Designing a nanobody against a rhodanese domain-containing protein

The target, a rhodanese domain-containing protein from Actinomycetota: MALGINNSPSIEPEQLEKLIQDGFKLIDVREQDEWNAGHHKSAEHIPMGMITDNMNKFKDSEKYIFVCRSGARSGRVTNFIASQDIESYNLSGGMKELQNFTEKIFNSEGNPGQII

The starting nanobody (VHH): QVQLQESGGGLVQAGGSLRLSCAASGTDLEYANMGWYRQAPGKERELVAGINILGGTKYADSVKGRFTISRDNAKNTVYLQMNSLKPEDTAVYYCAVKVVSTVSGRGSYTYWGQGTQVTVSS

Predicted complex (target, then binder):
């Protein structure tokens, strides 16, 4: 249950694979070096600093999950996008937690990746 | 409960400066969009300056170059620095915050402060 009105809308890592199958779009907002080292196979990469320049990618008919390393950066992105009336959720615990729930973490060369 | 308290208004001569403050409780301003609005007698409330969650700012054309919005997350407070004040800036100034619903994943609620009077004499 969400505690307090100041938190981001969130989903848990265990839910991710099901939500992707249901059509939610996973957006990784980490920096390029973090992405290159290891990212979820289904994710699209838009660094947090590029979100406002890429607003045209976000459609009000779609549902988004934002992820960063630990959840702080992606929580702010989530609230920003949600304030534009676009359904958005923060991945609780970030890539740090997610790596314990999936085998789909790859580096940019297509080999098993690492979360840095 | 989200509560906003403006302060820093008053009477100032044209050309002078004022700094408005808006202290928030019940919400973390780091995760919210903030704005300063003003309303002069007989006029519609208008946006003066805004600062979004990601740090982007916007200003009404009538105040660009004279007013600066900023925030201090540690004090959970947003500011409006008003320089080169003109009689036309006379109004009640309101702080507003847009807070995202954590239940639905979209939409927001807008909360308003009670306002602070700014009067600029010629």
């Amino acid at each position: 249950m969400a505690l307090g009105i100041n938190n981001s809308p969130s989903i848990e890592p265990e839910q991710l694979e099901k939500l992707i199958q249901d059509g939610f779009k996973l957006i990784d907002v980490r920096e390029q070096d973090e992405w290159n080292a290891g990212h979820h196979k289904s994710a699209e990469h838009i660094p947090m600093g590029m979100i406002t320049d890429n607003m045209n990618k976000f459609k009000d008919s779609e549902k988004y999950i934002f992820v960063c390393r630990s959840g702080a950066r992606s929580g702010r992105v989530t609230n920003f996008i949600a304030s534009q009336d676009i359904e958005s959720y923060n991945l609780s615990g970030g890539m740090k937690e997610l790596q314990n729930f999936t085998e789909k973490i790859f580096n940019s060369e297509g080999n098993p990746g690492q979360i840095i | 409960q989200v509560q906003l308290q403006e302060s820093g208004g008053g009477l100032v001569q044209a050309g002078g400066s004022l700094r408005l403050s808006c202290a928030a409780s019940g919400t973390d301003l780091e995760y919210a969009n903030m704005g300063w609005y003003r309303q002069a007698p007989g006029k519609e409330r208008e946006l003066v300056a805004g600062i979004n969650i990601l740090g982007g700012t916007k200003y009404a054309d009538s105040v660009k170059g004279r007013f600066t919005i900023s925030r201090d997350n540690a004090k959970n407070t947003v500011y409006l620095q008003m320089n080169s004040l003109k009689p036309e800036d006379t109004a009640v100034y309101y702080c507003a915050v847009k807070v995202v619903s954590t239940v639905s994943g979209r939409g927001s609620y807008t909360y308003w402060g009670q306002g602070t009077q700014v009067t600029v004499s010629s």

The site centred on a target helix bearing G75, R76, N79, F80, A82 and S83. From the binder's CDR1 loop, E30, Y31 and N33 met this helix, while N52, I53 and L54 of CDR2 gathered around target F80. CDR3 reached from the helix to target residues N7 to P9 and D85 to Y89. Residues are numbered sequentially along each chain, not by an antibody scheme.

All structures and binding effects described here were computed, not measured. Each design was made from the current lead, the best sequence up to that point, beginning with the starting nanobody.

Design 1. For the E30Q/R106G variant, predicted affinity fell far below that of the starting nanobody. Binder E30 had rested against target R76, and binder R106 against target D85 and E87. Both mutations removed a charge facing an opposite charge, a plausible cost, though their effects could not be separated. The variant could not be placed reliably on the target, so its new contacts were unknown.

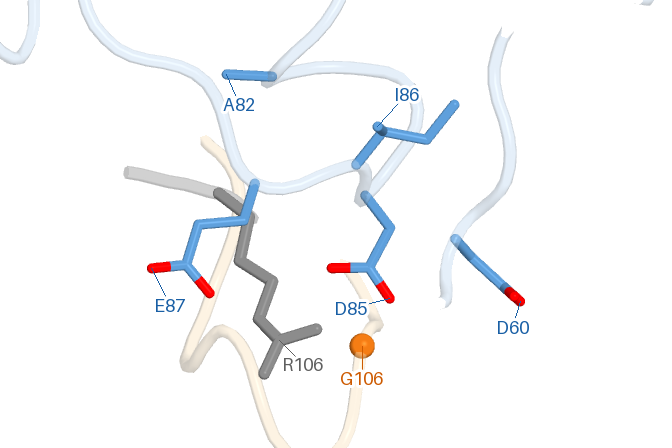
R106G overlaid on the lead's pose, with the old side chain in gray, the new residue in orange and target D60, A82, D85, I86 and E87 in blue. Each close-up shows one of several predicted models, with close polar atoms joined by dashes; some don't hold up in repeat predictions, and the text doesn't count them.

Design 2. The affinity prediction for D28S/N52D was a steep decline from the current lead. Binder D28 had only grazed target N6, whereas binder N52 lay against target F80. No dependable binding position emerged. A negative charge beside a hydrophobic ring may have been unfavorable, since aspartate is costly to strip of water.

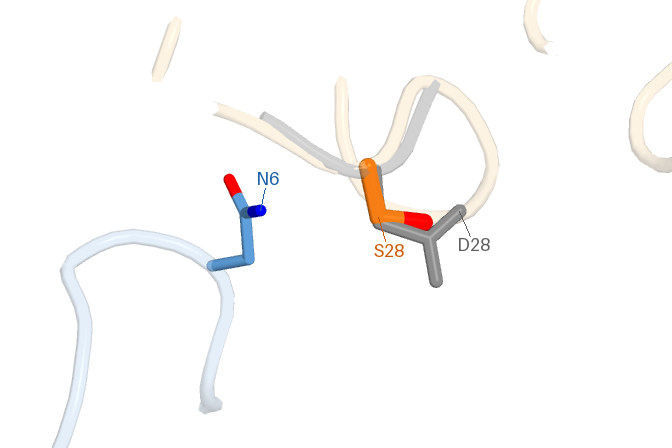
D28S near target N6, overlaid on the lead's pose.

Design 3. Bearing I53Y/S101R, the nanobody was predicted to bind far less strongly. Binder I53 had fitted against target R76, N79 and F80, and binder S101 had brushed target P9. Tyrosine may have been too bulky for the space along the helix, or arginine may have disturbed CDR3, but the modelled complex was too uncertain to tell.

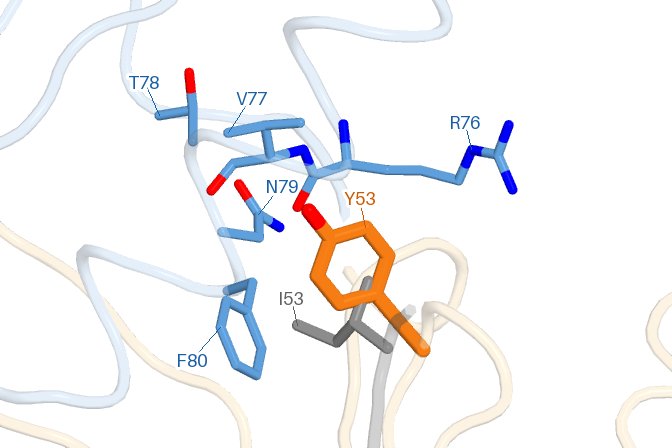
I53Y overlaid on the lead's pose, beside target residues R76 to F80.

Design 4. With G26W alone, predicted affinity dropped sharply. Binder G26 had made no stable contact with the target, and the variant had no well-defined placement, so contacts did not explain the loss. Glycine allows backbone angles that other residues resist, and tryptophan may have reshaped CDR1.

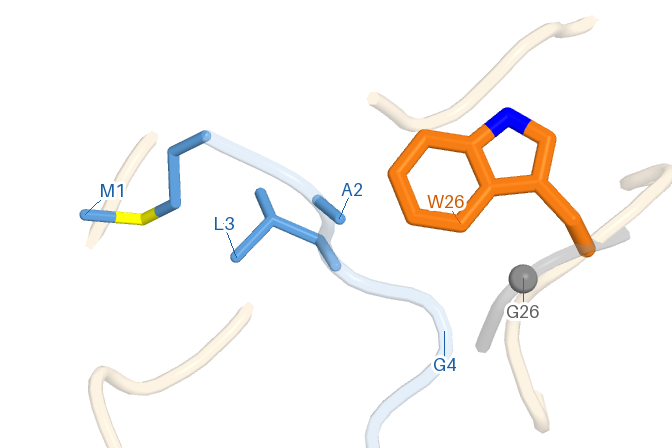
G26W with target M1, A2, L3 and G4.

Design 5. The forecast for E30P/K98G was a large loss of affinity. In the lead, binder E30 sat against target R76, and binder K98 lightly touched target S83. The variant's contacts could not be assigned. This was another decline involving the loss of E30's charge, although stiffening one loop with proline and loosening another with glycine could also have been responsible.

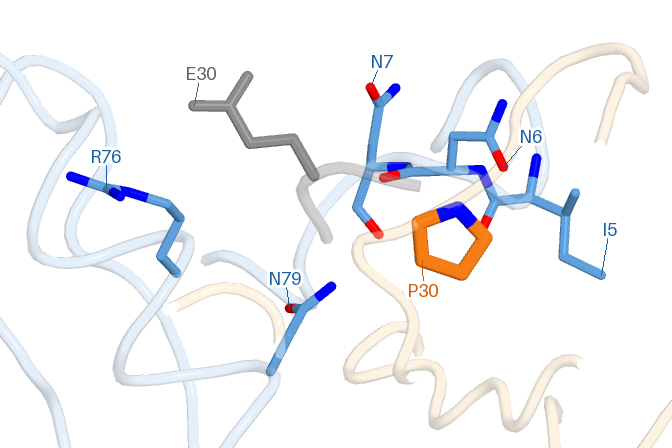
E30P overlaid on the lead's pose, with target I5, N6, N7, R76 and N79.

Design 6. Carrying S101R/G107R, the binder was expected to hold the target much more weakly. Binder S101 had only skimmed target P9, but binder G107 had formed a backbone-to-backbone hydrogen bond with target A82. No trustworthy arrangement was found for the variant. Such a close backbone approach may leave little room for arginine, though S101R could have shared the blame.

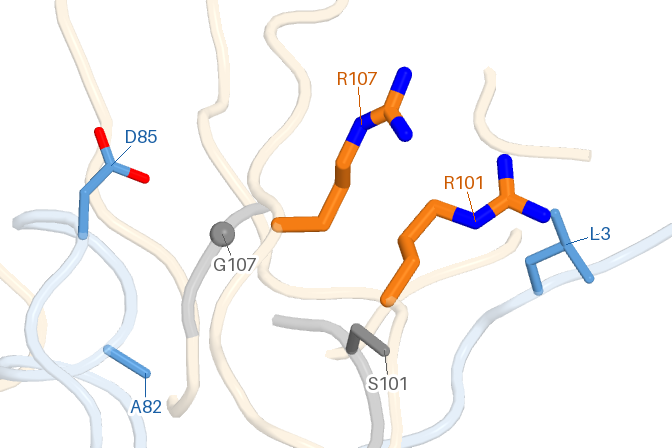
G107R and S101R with target L3, A82 and D85.

Design 7. For Y31G/G105K, computed affinity fell far below the current lead's. Binder Y31 had lain across target G75, R76 and N79, with a backbone hydrogen bond to N79, while binder G105 had paired with the backbone of target S88. The variant's position was unresolved. Removing the aromatic ring probably sacrificed packing, and lysine may have strained the backbone pairing.

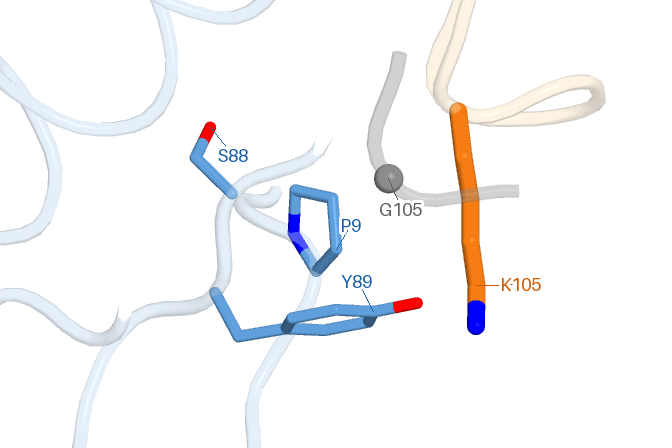
G105K with target P9, S88 and Y89.

Design 8. The prediction for D28S on its own was a decline in affinity. Binder D28's faint contact with target N6 hardly accounted for this, and the variant gave no reliable contacts to compare. The aspartate may have helped organize CDR1. The loss was smaller than in design 2, suggesting that N52D had done additional harm there.

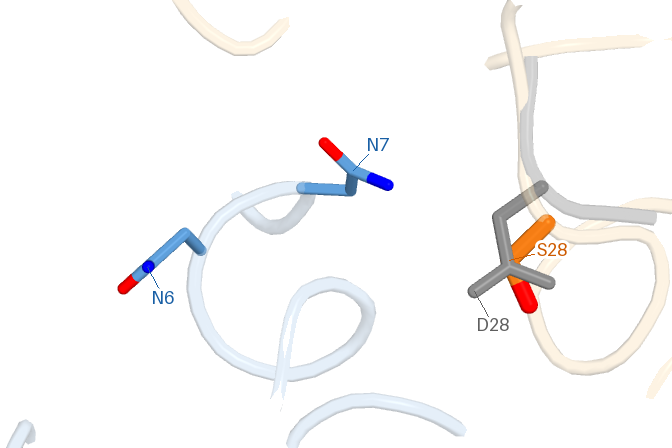
D28S with target N6 and N7.

Design 9. Bearing T27E, the nanobody was modelled as binding far less strongly. Binder T27 had no persistent target contact, and the variant could not be positioned with confidence, leaving the cause unclear. Together with designs 4 and 8, this suggested that positions 26 to 28 mattered despite touching so little of the target.

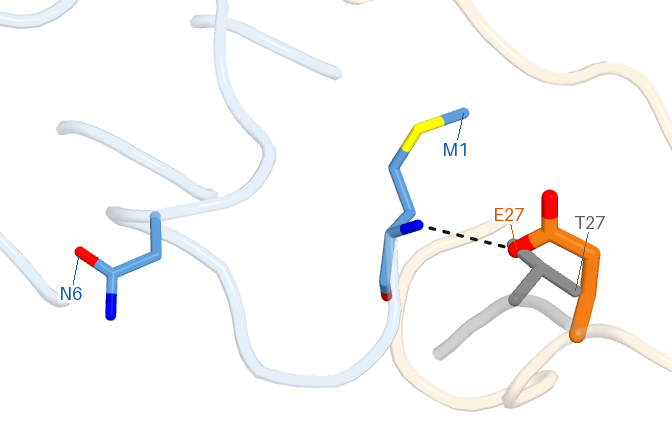
T27E with target M1 and N6.

Design 10. For the S104F/G107Y variant, predicted affinity fell steeply. Binder S104 and G107 had made backbone hydrogen bonds to target Y89 and A82, respectively. The new geometry was uncertain, but two aromatic rings may have crowded a loop that ran close to the target.

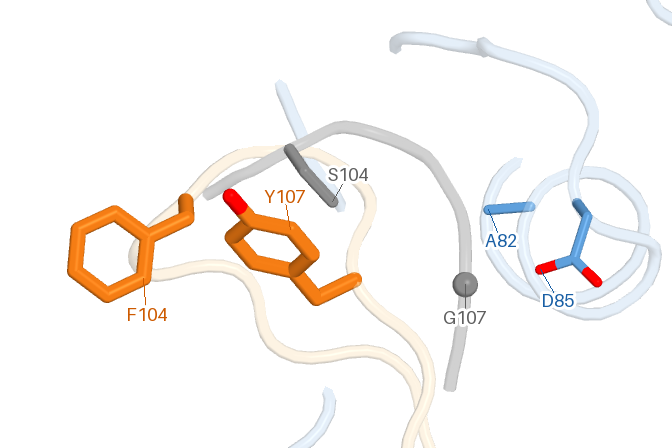
G107Y and S104F with target A82 and D85.

Design 11. The computed result for N33I/N52Q was a major decline in affinity. Binder N33 had hydrogen-bonded to target S83, and binder N52 had leaned on target F80. Isoleucine's side chain cannot make a hydrogen bond, and the longer glutamine may have fitted poorly against the ring. With no credible model of the complex, either explanation remained open.

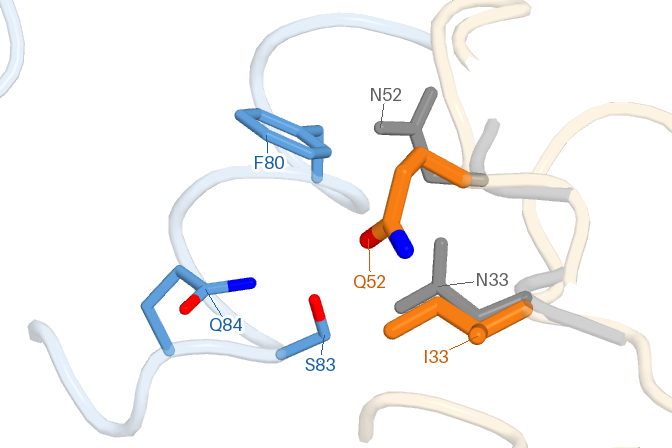
N52Q and N33I overlaid on the lead's pose, with target F80, S83 and Q84.

Design 12. With G105V/R106S, the binder was predicted to bind much less tightly, so the starting nanobody remained the lead. Binder G105 had bonded to the backbone of target S88, and binder R106 had lain along target D85 and E87. The variant found no convincing placement. Branched valine may have distorted the loop, while serine lacked arginine's reach and charge.

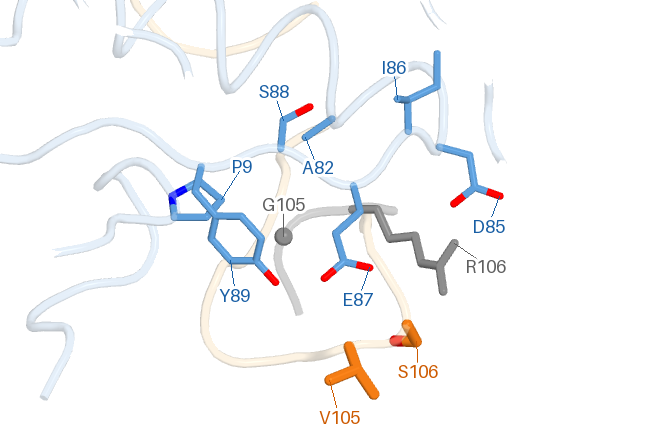
R106S and G105V overlaid on the lead's pose, with target P9, A82 and D85 to Y89.

Design 13. For Y109E, predicted affinity rose, and this variant became the current lead. Neither tyrosine nor glutamate at this CDR3 position held a lasting target contact. Elsewhere, the backbone bond between binder G107 and target A82 disappeared. The contacts therefore did not explain the gain, which may have come indirectly through loop shape or charge.

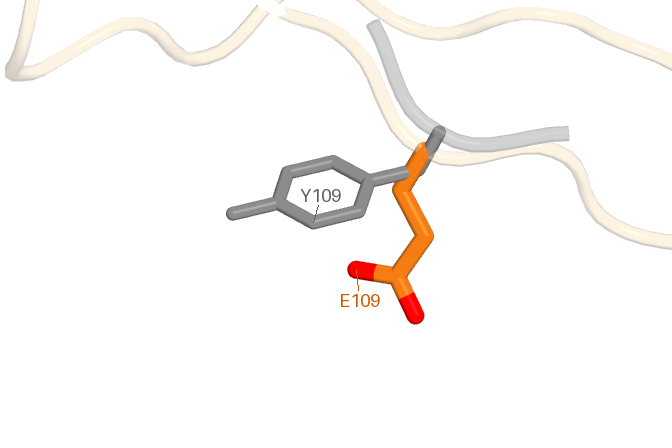
Y109E, with no target residue close enough to be drawn.

Design 14. The affinity prediction for N52H/T102I was an improvement over the current lead, and both mutations were carried forward with Y109E. Binder H52 still rested on target F80, now offering a ring to an aromatic partner. At binder position 102, the contacts shifted from target N7 and S8 to S8 and P9, whose nonpolar ring plausibly suited isoleucine. Binder R106 gained a hydrogen bond to the backbone of target D85, and binder G107 regained its bond to target A82, while binder S104 lost its bond to target Y89. Neither mutation could be credited alone.

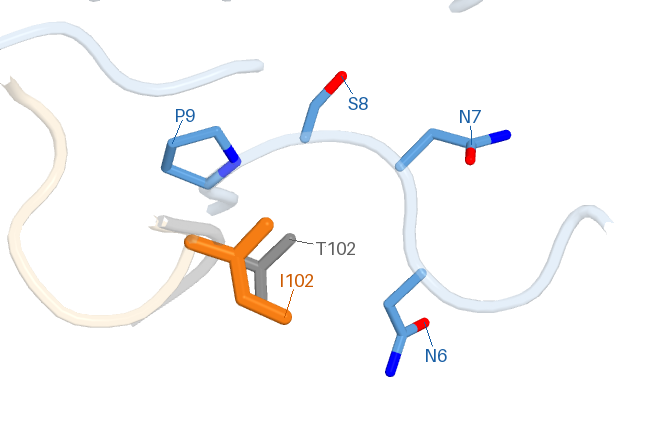
T102I with target N6, N7, S8 and P9.

Design 15. Bearing S101N/S104R, the nanobody was predicted to bind more strongly and became the current lead. Before and after, binder position 101 only brushed target P9, and position 104 only grazed target E87 and Y89. Arginine near the acidic E87 may have added some attraction at a distance, but the contacts offered no clear explanation, and neither mutation was tested alone.

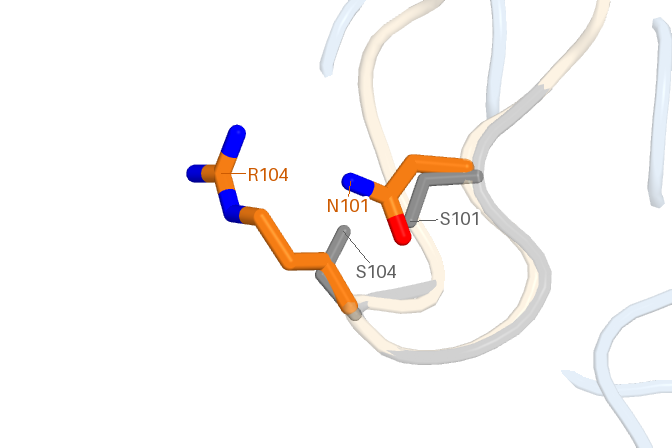
S104R and S101N, with no target residue near enough to be drawn.

Design 16. For D28L/Y31G, predicted affinity fell far below that of the current lead, which was retained. Binder D28 had lightly touched target N7, while binder Y31 had covered target N7, G75, R76 and N79 and made its backbone bond to N79. The variant could not be placed reliably. As in design 7, losing the tyrosine ring was a likely cause, but design 8 had shown that replacing D28 could be costly too.

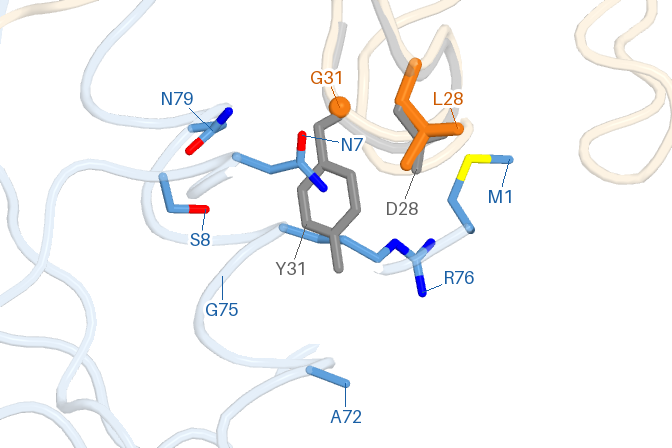
Y31G and D28L overlaid on the lead's pose, with target residues including N7, G75, R76 and N79.

The best design overall was design 15, which carried N52H/S101N/T102I/S104R/Y109E. It was predicted to bind far better than the starting nanobody, and its interface was modelled with confidence.

Its sequence: QVQLQESGGGLVQAGGSLRLSCAASGTDLEYANMGWYRQAPGKERELVAGIHILGGTKYADSVKGRFTISRDNAKNTVYLQMNSLKPEDTAVYYCAVKVVNIVRGRGSETYWGQGTQVTVSS

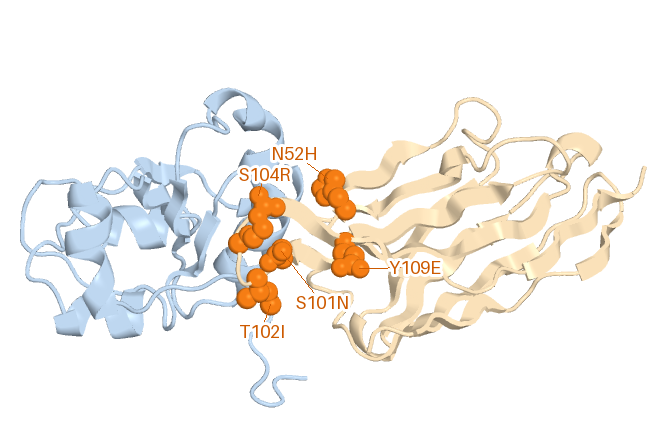
The final complex, with the target in pale blue, the binder in pale orange and the side chains that differ from the start as orange spheres.

Against this target, the predictions favored covering the central helix with aromatic and hydrophobic side chains. Binder Y31 and I53 lay against target R76 and N79, and binder H52, I53 and L54 surrounded target F80, with L54 also reaching M48, I51, R76 and V77. Binder V100 spanned target P9 and the helix, and I102 added nonpolar contact at target S8 and P9. L54 and V100 were never mutated, so their importance was inferred from structure alone.

Around that core, the favored designs matched the target's polar groups: acidic E30 at target R76, hydrogen-bonding N33 at target S83, and basic R106 along target D85 and E87, forming a salt bridge with D85 in the final model. Glycines at binder positions 105 and 107 paired with the backbones of target S88 and A82. The CDR3 positions with little direct contact, 101, 104 and 109, left room for change, and did best here with asparagine, arginine and glutamate.

The predictions argued against G26W, T27E and D28S, each tested alone. With less certainty, because the mutations came in pairs, they also argued against removing the Y31 ring, neutralizing E30 or R106, making position 33 nonpolar, placing an acid at 52 or arginine at 101, enlarging I53, and adding side chains at G105 or G107.